Engineer: The target is a PIN domain-containing protein from Chloroflexota: MMTPPRRLVDSGFLYALFDESAPQHHSARQVLDAQQATYFIPEVTLTEAAYLIRRSGGVDASLRFLDALIAFPKTFISILPQDMLRVREIMRSYTSARFDFVDCCIMALAERLEINSICTFDRRDFSIFRPIHIDHFDLLPHHPQGQTS

The starting minibinder is: SMTLEEFWEEIIDKAEEYLKAEEEAEGDPDARKARKASGEGEAAEEEINQMFLDFTYLYAMEREEEN

Computed backbone of the complex, before any changes:
């Protein structure tokens, strides 16, 4: 019996997962449906997603998001002081890449928790970064749902 | 006035101080016991976490204004 893989999510993936009208909703659902996994939601990504949903869809969207989040099996994780120092180090080491702050938080958490997989539709920063615990992140979905000509 | 960059630097300074104090206490059993009894480490970590939460709200607001 193998333990389920452990996966960190970003705010865009959460939004896509919980909003059926999102263009990437189906792709996000397929990640969940393809394999049982343990999902870790960084508090910083939850805050960002909730804020954007409230601004775009008001109270009704926020209530639907909350209901979906409650039903979703997950573990919340916080940035610790040691992660904060690591975020600063990552930003300084990759100054020219101009990494997003929230992505650096996810990178630091992944290193401390030894998590190999990131659920995201914005692959740029995670593809550039070289974590200390593995050669490169496994970014999910592997082939984002898109229209071919 | 304080910028987001200045606020972040203050959080980092407190995180460094906290981690140094934890390391020093870990190397001295009497100091470790005293620190646990006082709750000083837990109080410092709670302050840093609250500062970090405040920072993330301000950061999110600035990003939205820039869009």
């Amino acid at each position: 019996m193998m333990t389920p893989p452990r996966r960190l999510v970003d705010s865009g993936f959460l939004y896509a997962l919980f909003d059926e009208s999102a263009p990437q909703h189906h792709s996000a659902r397929q990640v969940l449906d393809a394999q049982q996994a343990t999902y870790f939601i960084p508090e910083v990504t939850l805050t960002e997603a909730a804020y954007l949903i409230r601004r775009s869809g008001g109270v009704d969207a926020s209530l639907r998001f909350l209901d979906a989040l409650i039903a979703f099996p997950k573990t919340f994780i916080s940035i610790l002081p040691q992660d904060m120092l690591r975020v600063r180090e990552i930003m300084r080491s990759y100054t020219s890449a101009r990494f997003d702050f929230v992505d650096c938080c996810i990178m630091a958490l992944a290193e401390r928790l030894e998590i190999n997989s990131i659920c995201t539709f914005d692959r740029r920063d995670f593809s550039i970064f070289r974590p200390i615990h593995i050669d490169h992140f496994d970014l999910l979905p592997h082939h984002p749902q898109g229209q071919t000509s | 006035s304080m910028t987001l960059e200045e606020f972040w630097e203050e959080i980092i300074d407190k995180a460094e101080e906290y981690l140094k104090a934890e390391e020093e206490a870990e190397g001295d059993p009497d100091a470790r016991k005293a620190r646990k009894a006082s709750g000083e480490g837990e109080a410092a970590e709670e302050e840093i976490n609250q500062m970090f939460l405040d920072f993330t709200y301000l950061y999110a607001m600035e990003r939205e204004e820039e869009n």

Where do they meet?

Analyst: Binder helices 1 and 3 cover a largely hydrophobic patch around the target's Pro81, Met84, Leu85 and Phe101. Helix 3 continues past target Val44 toward Glu48, Tyr51 and Asp100. Every structure and binding change here is a computational prediction, not an observation.

Engineer: How does the binder fare with p.Ala15Tyr + p.Phe52Leu + p.Tyr57Ser?

Analyst: Ala15 meets target Pro81 and Leu85, Phe52 rests on target Ile79, Met84 and Phe101, and Tyr57 grazes target Thr47. The variant is predicted to be strongly deleterious, with no reliable pose. Tyrosine may crowd alanine's space, but no substitution is isolated.

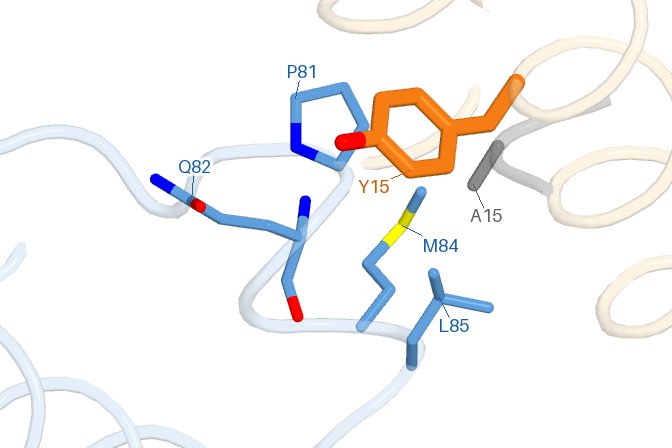
The p.Ala15Tyr site near target Pro81 and Leu85, with the old side chain gray, the new one orange and target residues blue. The close-ups each come from a single predicted structure, whose polar contacts are dashed; the text follows the consensus of the predictions, so the two can differ.

Engineer: And p.Trp8Val + p.Phe55Arg + p.Tyr57Gln + p.Tyr59Ile?

Analyst: Trp8 covers target Met84, Val87 and Phe101. Phe55 and Tyr59 also meet that phenylalanine, while Tyr57 skims target Thr47. This set is predicted to be severely deleterious. No dependable complex emerges, plausibly because the aromatic cover over target Phe101 is stripped away.

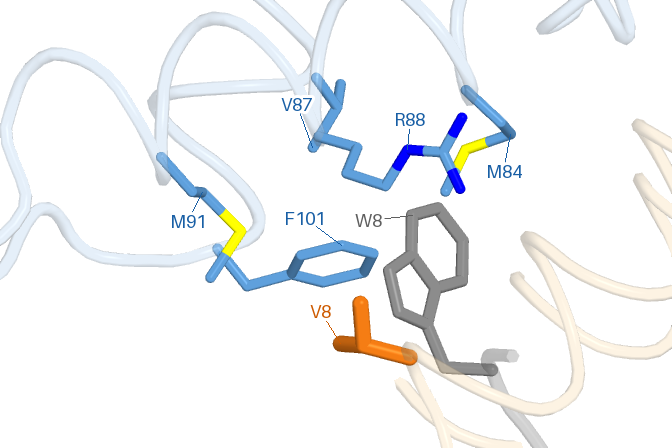
The p.Trp8Val site beside target Met84, Val87 and Phe101.

Engineer: What about p.Glu45Leu + p.Leu53Arg, both in helix 3?

Analyst: Glu45 lies against target Pro81, and Leu53 brushes target Glu43. The pair is predicted to be beneficial and becomes the parent. The replacements keep those partners, and binder Tyr59 gains a hydrogen bond to the target's Phe101 backbone. Leucine probably suits the nonpolar proline ring, while arginine may complement the nearby acid.

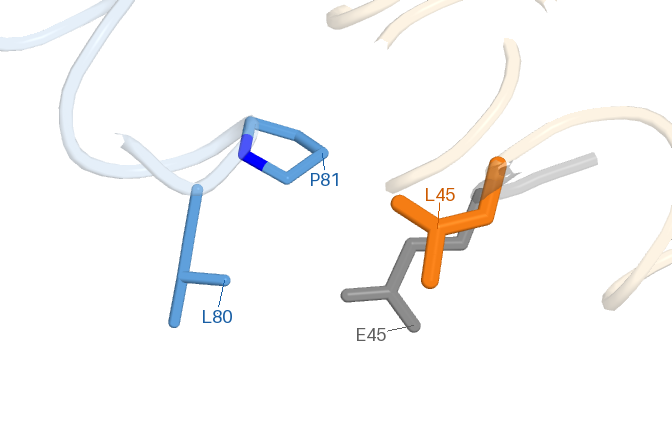
The p.Glu45Leu site beside target Leu80 and Pro81.

Engineer: Then p.Leu45Phe + p.Met61Glu?

Analyst: Leu45 sits on target Pro81, and Met61 on target Tyr51. The change is predicted to be deleterious. Phe45 additionally reaches target Leu80 and Glu61 keeps its partner, so the contacts leave the loss unexplained.

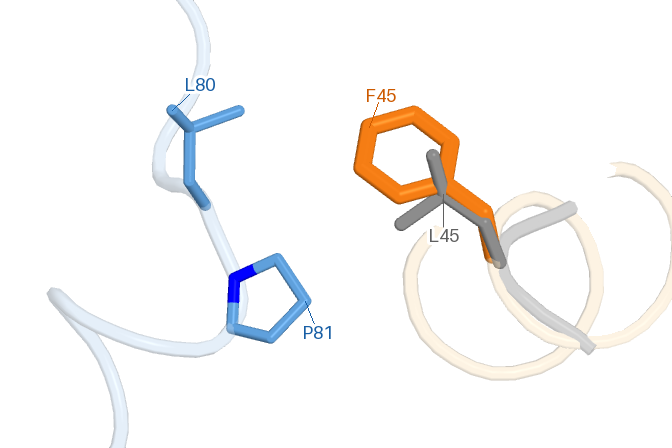
The p.Leu45Phe site with target Leu80 and Pro81.

Engineer: What happens with p.Leu19Lys + p.Ala60Glu + p.Arg63His?

Analyst: Leu19 contacts target Pro81, Gln82 and Leu85, Ala60 meets target Tyr51, and Arg63 forms a salt bridge with target Asp100. Together they are predicted to be strongly deleterious, leaving the pose uncertain. Charges replacing nonpolar contacts could contribute, as could histidine's usually neutral ring replacing a cation.

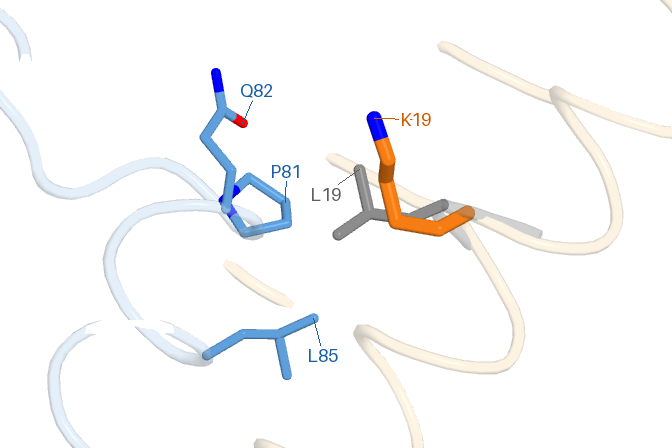
The p.Leu19Lys variant overlaid on the parent's pose, near target Pro81, Gln82 and Leu85.

Engineer: And p.Leu19Asn + p.Asn49Leu + p.Thr56Ser + p.Arg63Glu?

Analyst: Leu19 and Arg63 have those same partners. Asn49 grazes target Ile79 and Met84, and Thr56 meets target Val44. The variant is predicted to be highly deleterious and has no credible placement. Glu63 might repel target Asp100, and Asn19 offers less hydrophobic surface.

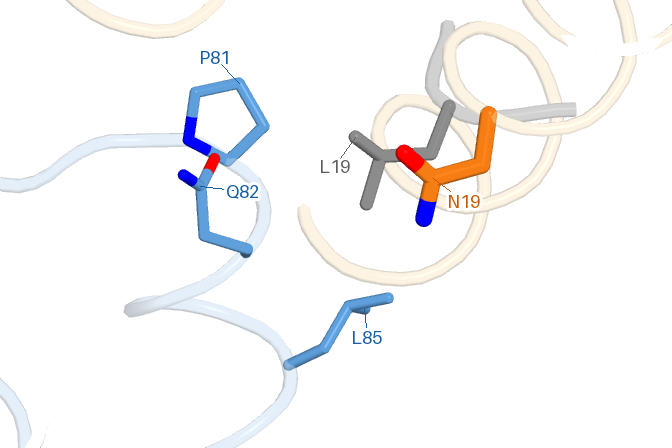
The p.Leu19Asn variant on the parent's pose, beside target Pro81, Gln82 and Leu85.

Engineer: How about p.Phe52Leu + p.Glu64Val?

Analyst: Phe52 spans target Val44, Ile79, Met84 and Phe101, while Glu64 lies against target Tyr51 and Arg55. The pair is predicted to be strongly deleterious. Binder Leu52 no longer reaches target Met84, suggesting it fits this hollow poorly. Val64 keeps its neighbors but offers the arginine no opposite charge.

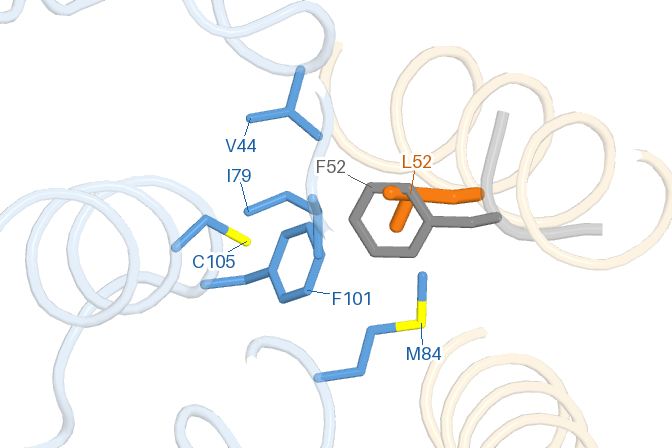
The p.Phe52Leu site among target Val44, Ile79, Met84 and Phe101.

Engineer: Take p.Ile12Lys + p.Arg53His + p.Tyr59Phe + p.Met61Val.

Analyst: Ile12 rests on target Met84, Leu85 and Arg88, Arg53 skims target Glu43, and Met61 meets target Tyr51. Tyr59 hydrogen-bonds to target Asp100 and the Phe101 backbone. These are predicted to be severely deleterious, with no trustworthy pose. Lysine may clash electrostatically with the target's arginine, and phenylalanine lacks tyrosine's bonding hydroxyl.

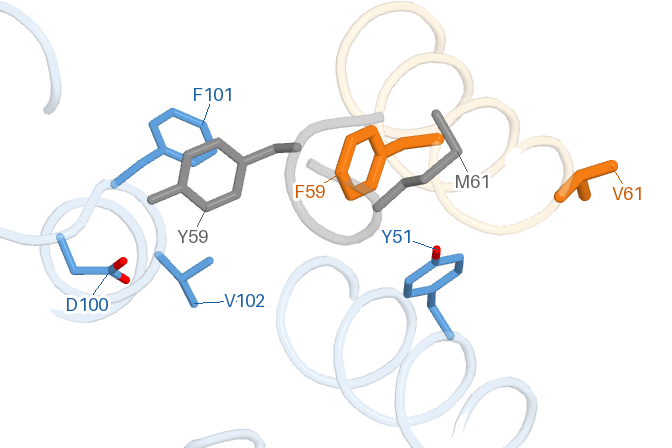
The p.Tyr59Phe + p.Met61Val sites on the parent's pose, with target Tyr51, Asp100 and Phe101.

Engineer: What of p.Ile48Leu + p.Phe55Ile + p.Ala60Gly + p.Arg63Ile?

Analyst: In order, the old residues contact the target's Met84, Phe101, Tyr51 and Asp100. The combination is predicted to be deleterious. Leu48 adds target Pro81, but Ile55 and Ile63 only brush their partners and Gly60 has no stable contact. Thinner packing and the lost salt bridge probably outweigh the gain.

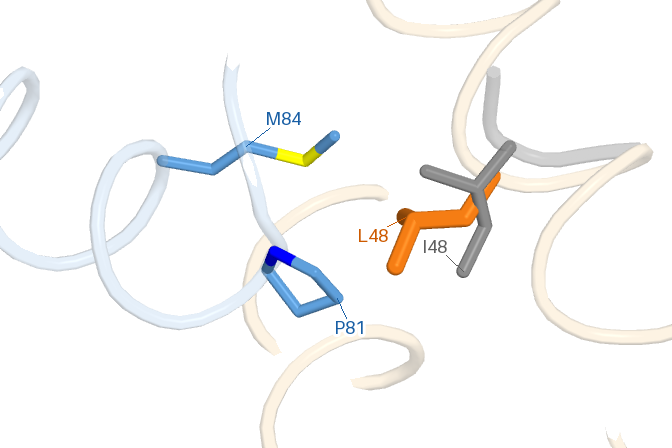
The p.Ile48Leu site beside target Pro81 and Met84.

Engineer: And p.Ile12Val + p.Asp30Glu + p.Arg53Leu + p.Met61Gln?

Analyst: Ile12 meets target Met84, Leu85 and Arg88, Arg53 grazes target Glu43, and Met61 touches target Tyr51. Asp30, in helix 2, has no lasting partner. This is predicted to be neutral, so the parent stays. Val12 loses target Met84, while Gln61 keeps its contact. New salt bridges from binder Glu9 and Asp13 to target Arg88 may compensate.

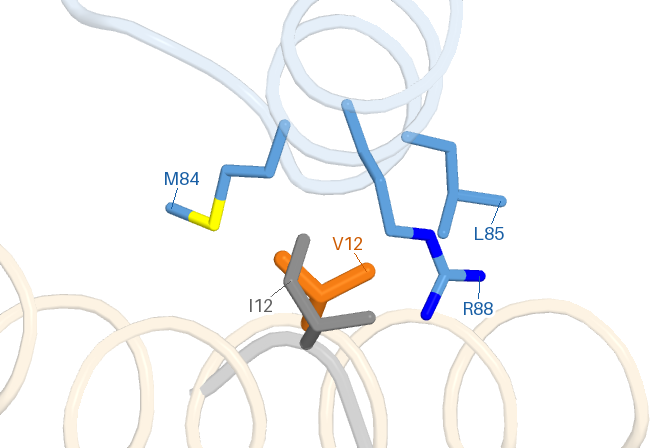
The p.Ile12Val site with target Met84, Leu85 and Arg88.

Engineer: What does p.Glu16Ile + p.Ile48Val + p.Arg53His + p.Arg63Pro do?

Analyst: Glu16 touches target Leu85 and pairs with target Arg88. Ile48 meets target Met84, Arg53 brushes target Glu43, and Arg63 pairs with target Asp100. The set is predicted to be deleterious. Both salt bridges vanish, although binder Glu9 picks up target Arg88. Proline, lacking a backbone amide hydrogen, may also disturb helix 3.

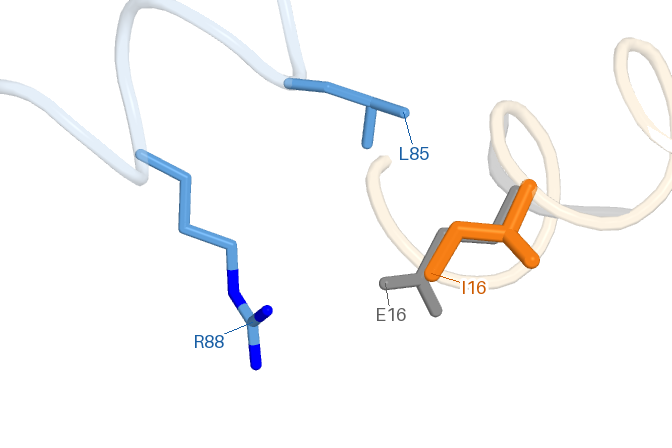
The p.Glu16Ile site beside target Leu85 and Arg88.

Engineer: Consider p.Ile12Thr + p.Ile48Asn + p.Tyr59Phe + p.Ala60Ser.

Analyst: Both isoleucines contact target Met84, Tyr59 bonds to target Asp100 and Phe101, and Ala60 meets target Tyr51. The variant is predicted to be strongly deleterious, and its placement is unreliable. Polar groups may be poorly accommodated against the methionine, and the tyrosine hydroxyl is again missing.

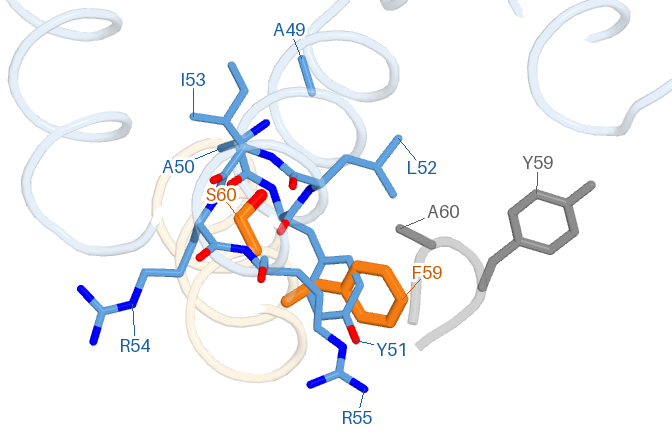
The p.Tyr59Phe + p.Ala60Ser sites on the parent's pose, with target Tyr51, Leu52 and Arg55.

Engineer: And p.Phe52Ser + p.Arg53Ile + p.Tyr59Asp + p.Met61Ile?

Analyst: Phe52 fills the hollow by target Ile79, Arg53 skims target Glu43, Tyr59 engages target Asp100 and Phe101, and Met61 meets target Tyr51. This is predicted to be deleterious. Ser52 retains only target Ile79 and Asp59 disengages, while Ile53 settles against target Glu43 and Thr47. Lost aromatic contacts probably hurt, but the penalty is milder than in the p.Phe52Leu variants, so size alone cannot explain it.

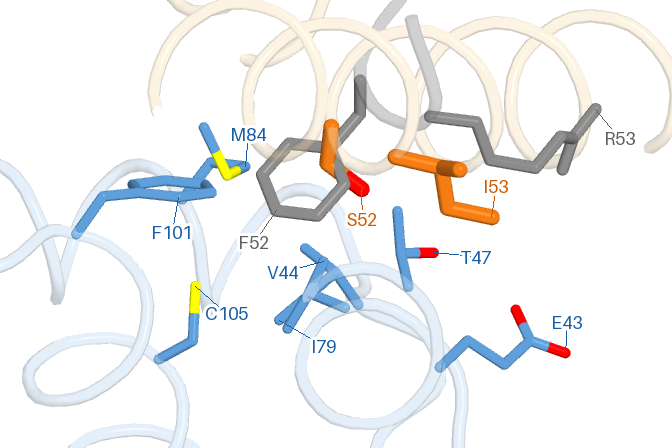
The p.Phe52Ser + p.Arg53Ile sites near target Glu43, Thr47, Ile79 and Phe101.

Engineer: What about p.Leu19Phe + p.Phe52Leu?

Analyst: Leu19 lies on target Pro81, Gln82 and Leu85, and Phe52 on target Val44, Ile79, Met84 and Phe101. The exchange is predicted to be highly deleterious, with no convincing pose. Every variant carrying p.Phe52Leu fares this badly, which casts suspicion on it, though it never appears alone.

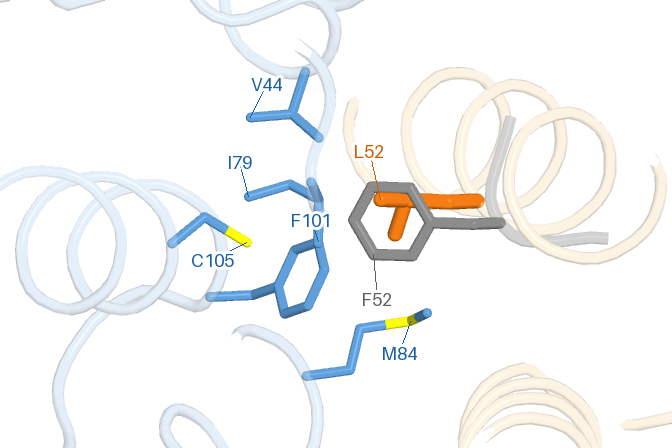
The p.Phe52Leu site with target Val44, Ile79, Met84 and Phe101.

Engineer: In helix 1, p.Glu9Met + p.Tyr18Val?

Analyst: Glu9 only brushes target Arg88, and Tyr18 rests on target Pro81. The pair is predicted to be severely deleterious, and no reliable arrangement emerges. Aromatic rings stack well on proline, which valine may be too short to reach.

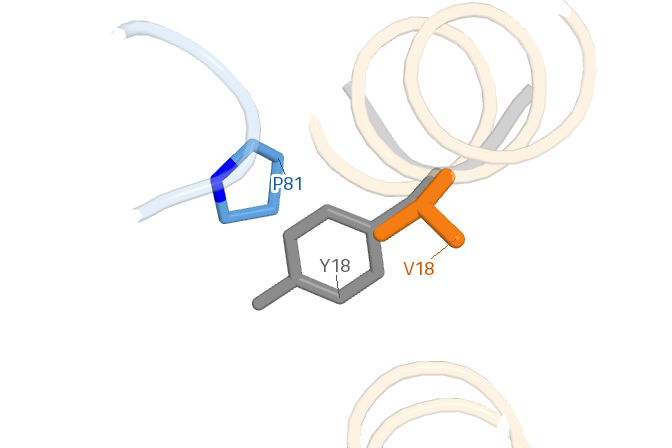
The p.Tyr18Val site beside target Pro81.

Engineer: And p.Glu9Leu + p.Thr56Val + p.Glu64Asp?

Analyst: Glu9 grazes target Arg88, Thr56 meets target Val44, and Glu64 touches target Tyr51 and Arg55. This variant is predicted to be neutral and is not kept. Val56 adds target Thr47, and Asp64 hydrogen-bonds to the tyrosine and forms a salt bridge with the arginine, without net gain. Leu9 disengages, so Glu9 seems dispensable, pointing toward Tyr18 in the previous variant.

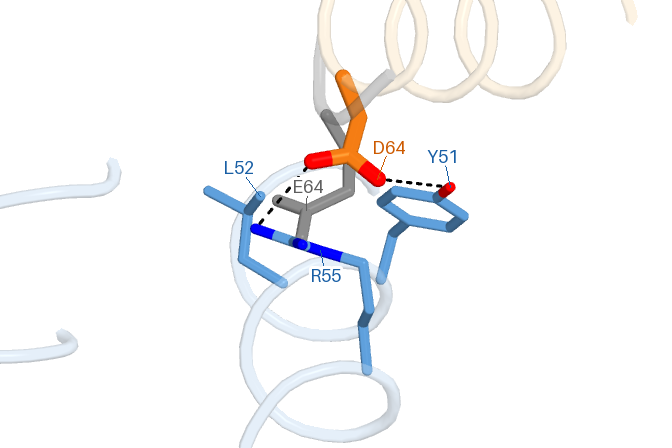
The p.Glu64Asp site near target Tyr51, Leu52 and Arg55.

Engineer: How does p.Ile12Leu + p.Leu19Val + p.Glu46Ala + p.Glu64His fare?

Analyst: Ile12 and Leu19 flank target Leu85, Glu46 has no stable partner, and Glu64 meets target Tyr51 and Arg55. The set is predicted to be beneficial and becomes the parent. Leu12 and Val19 preserve their contacts, and binder Ala15 gains target Met84 and Leu85. His64 hydrogen-bonds to target Glu48, lies against target Tyr51 and Leu52, and makes a backbone hydrogen bond with target Arg55. Closer seating of both helices may explain it.

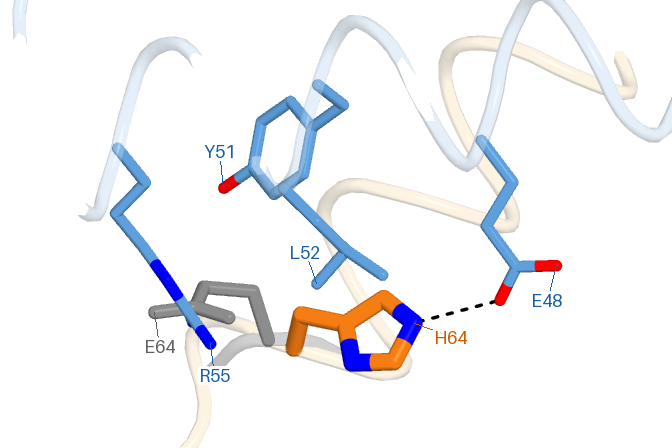
The p.Glu64His site among target Glu48, Tyr51, Leu52 and Arg55.

Engineer: Then p.Ile11Ser + p.Tyr57Ala?

Analyst: Ile11 merely brushes target Met84, and Tyr57 skims target Thr47 and Tyr51. The pair is predicted to be strongly deleterious. Both replacements still graze the target, but binder Phe52 loses target Val44, and binder Ala60 loses target Glu48 and Tyr51. The original side chains may brace the binder's fold or position.

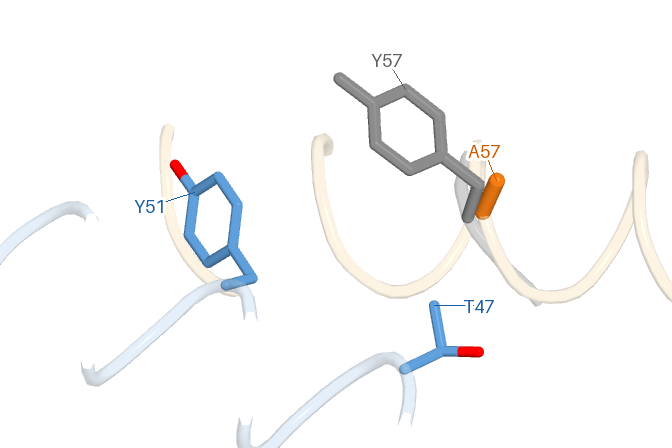
The p.Tyr57Ala site near target Thr47 and Tyr51.

Engineer: And p.Asn49Gln + p.Ala60Ile + p.Arg63Lys?

Analyst: Asn49 grazes target Ile79 and Met84, Ala60 meets target Glu48 and Tyr51, and Arg63 pairs with target Glu48 and Asp100. This is predicted to be beneficial and is carried forward. The longer Gln49 hydrogen-bonds to the target's Ile79 backbone, Ile60 adds target Thr47, and Lys63 preserves the salt bridges. Binder Arg53 also pairs with target Glu43. Extra reach with charge conserved probably helps, though the credit cannot be divided.

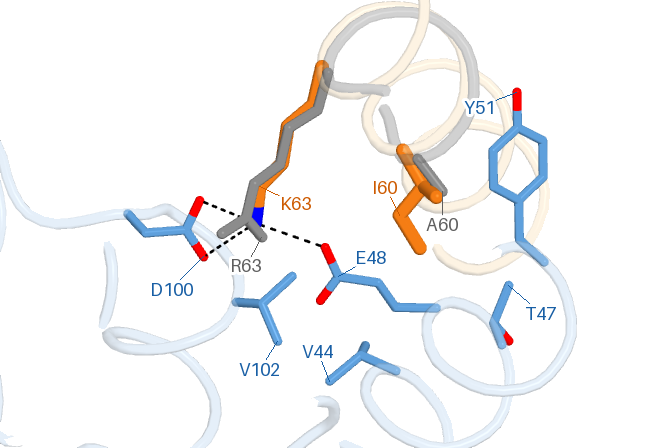
The p.Ala60Ile + p.Arg63Lys sites with target Thr47, Glu48, Tyr51 and Asp100.

Engineer: Which design is best overall?

Analyst: That last variant, which has a confident modelled interface and is predicted to bind far better than the start: SMTLEEFWEEILDKAEEYVKAEEEAEGDPDARKARKASGEGEAALAEIQQMFRDFTYLYIMEKHEEN

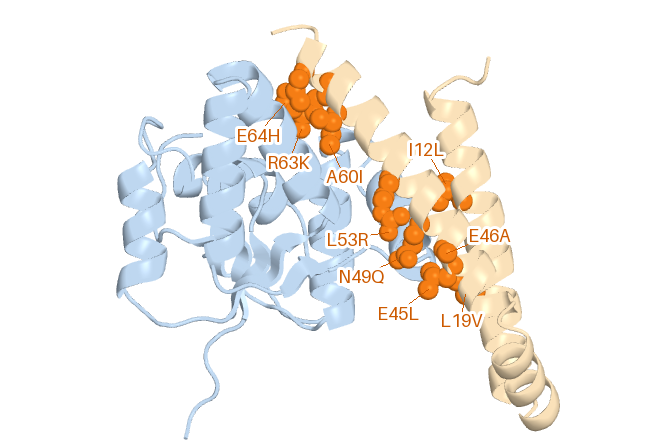
The final complex, with the target pale blue, the binder pale orange and side chains differing from the start as orange spheres.

Engineer: What does this target want from a binder?

Analyst: With the caveat that substitutions always come in groups, the predictions favor aromatic binder residues Trp8, Phe52, Phe55 and Tyr59 around target Phe101, with the tyrosine's hydroxyl intact. Along target Pro81, Met84 and Leu85, they favor aliphatic side chains at binder positions 12, 19, 45 and 48, a small Ala15 and the ring of Tyr18.

Around that core, they favor binder Glu16 opposite target Arg88, Gln49 reaching the target backbone, and positive charges at 53 and 63 facing the target's acids. Binder Ile60 and His64 suit the surface by target Glu48 and Tyr51.

The predictions argue against polar residues at binder positions 12, 19 and 48, leucine at 52, and losing the positive charge at 63. They also caution against trimming lightly contacting residues such as binder Ile11 and Tyr57.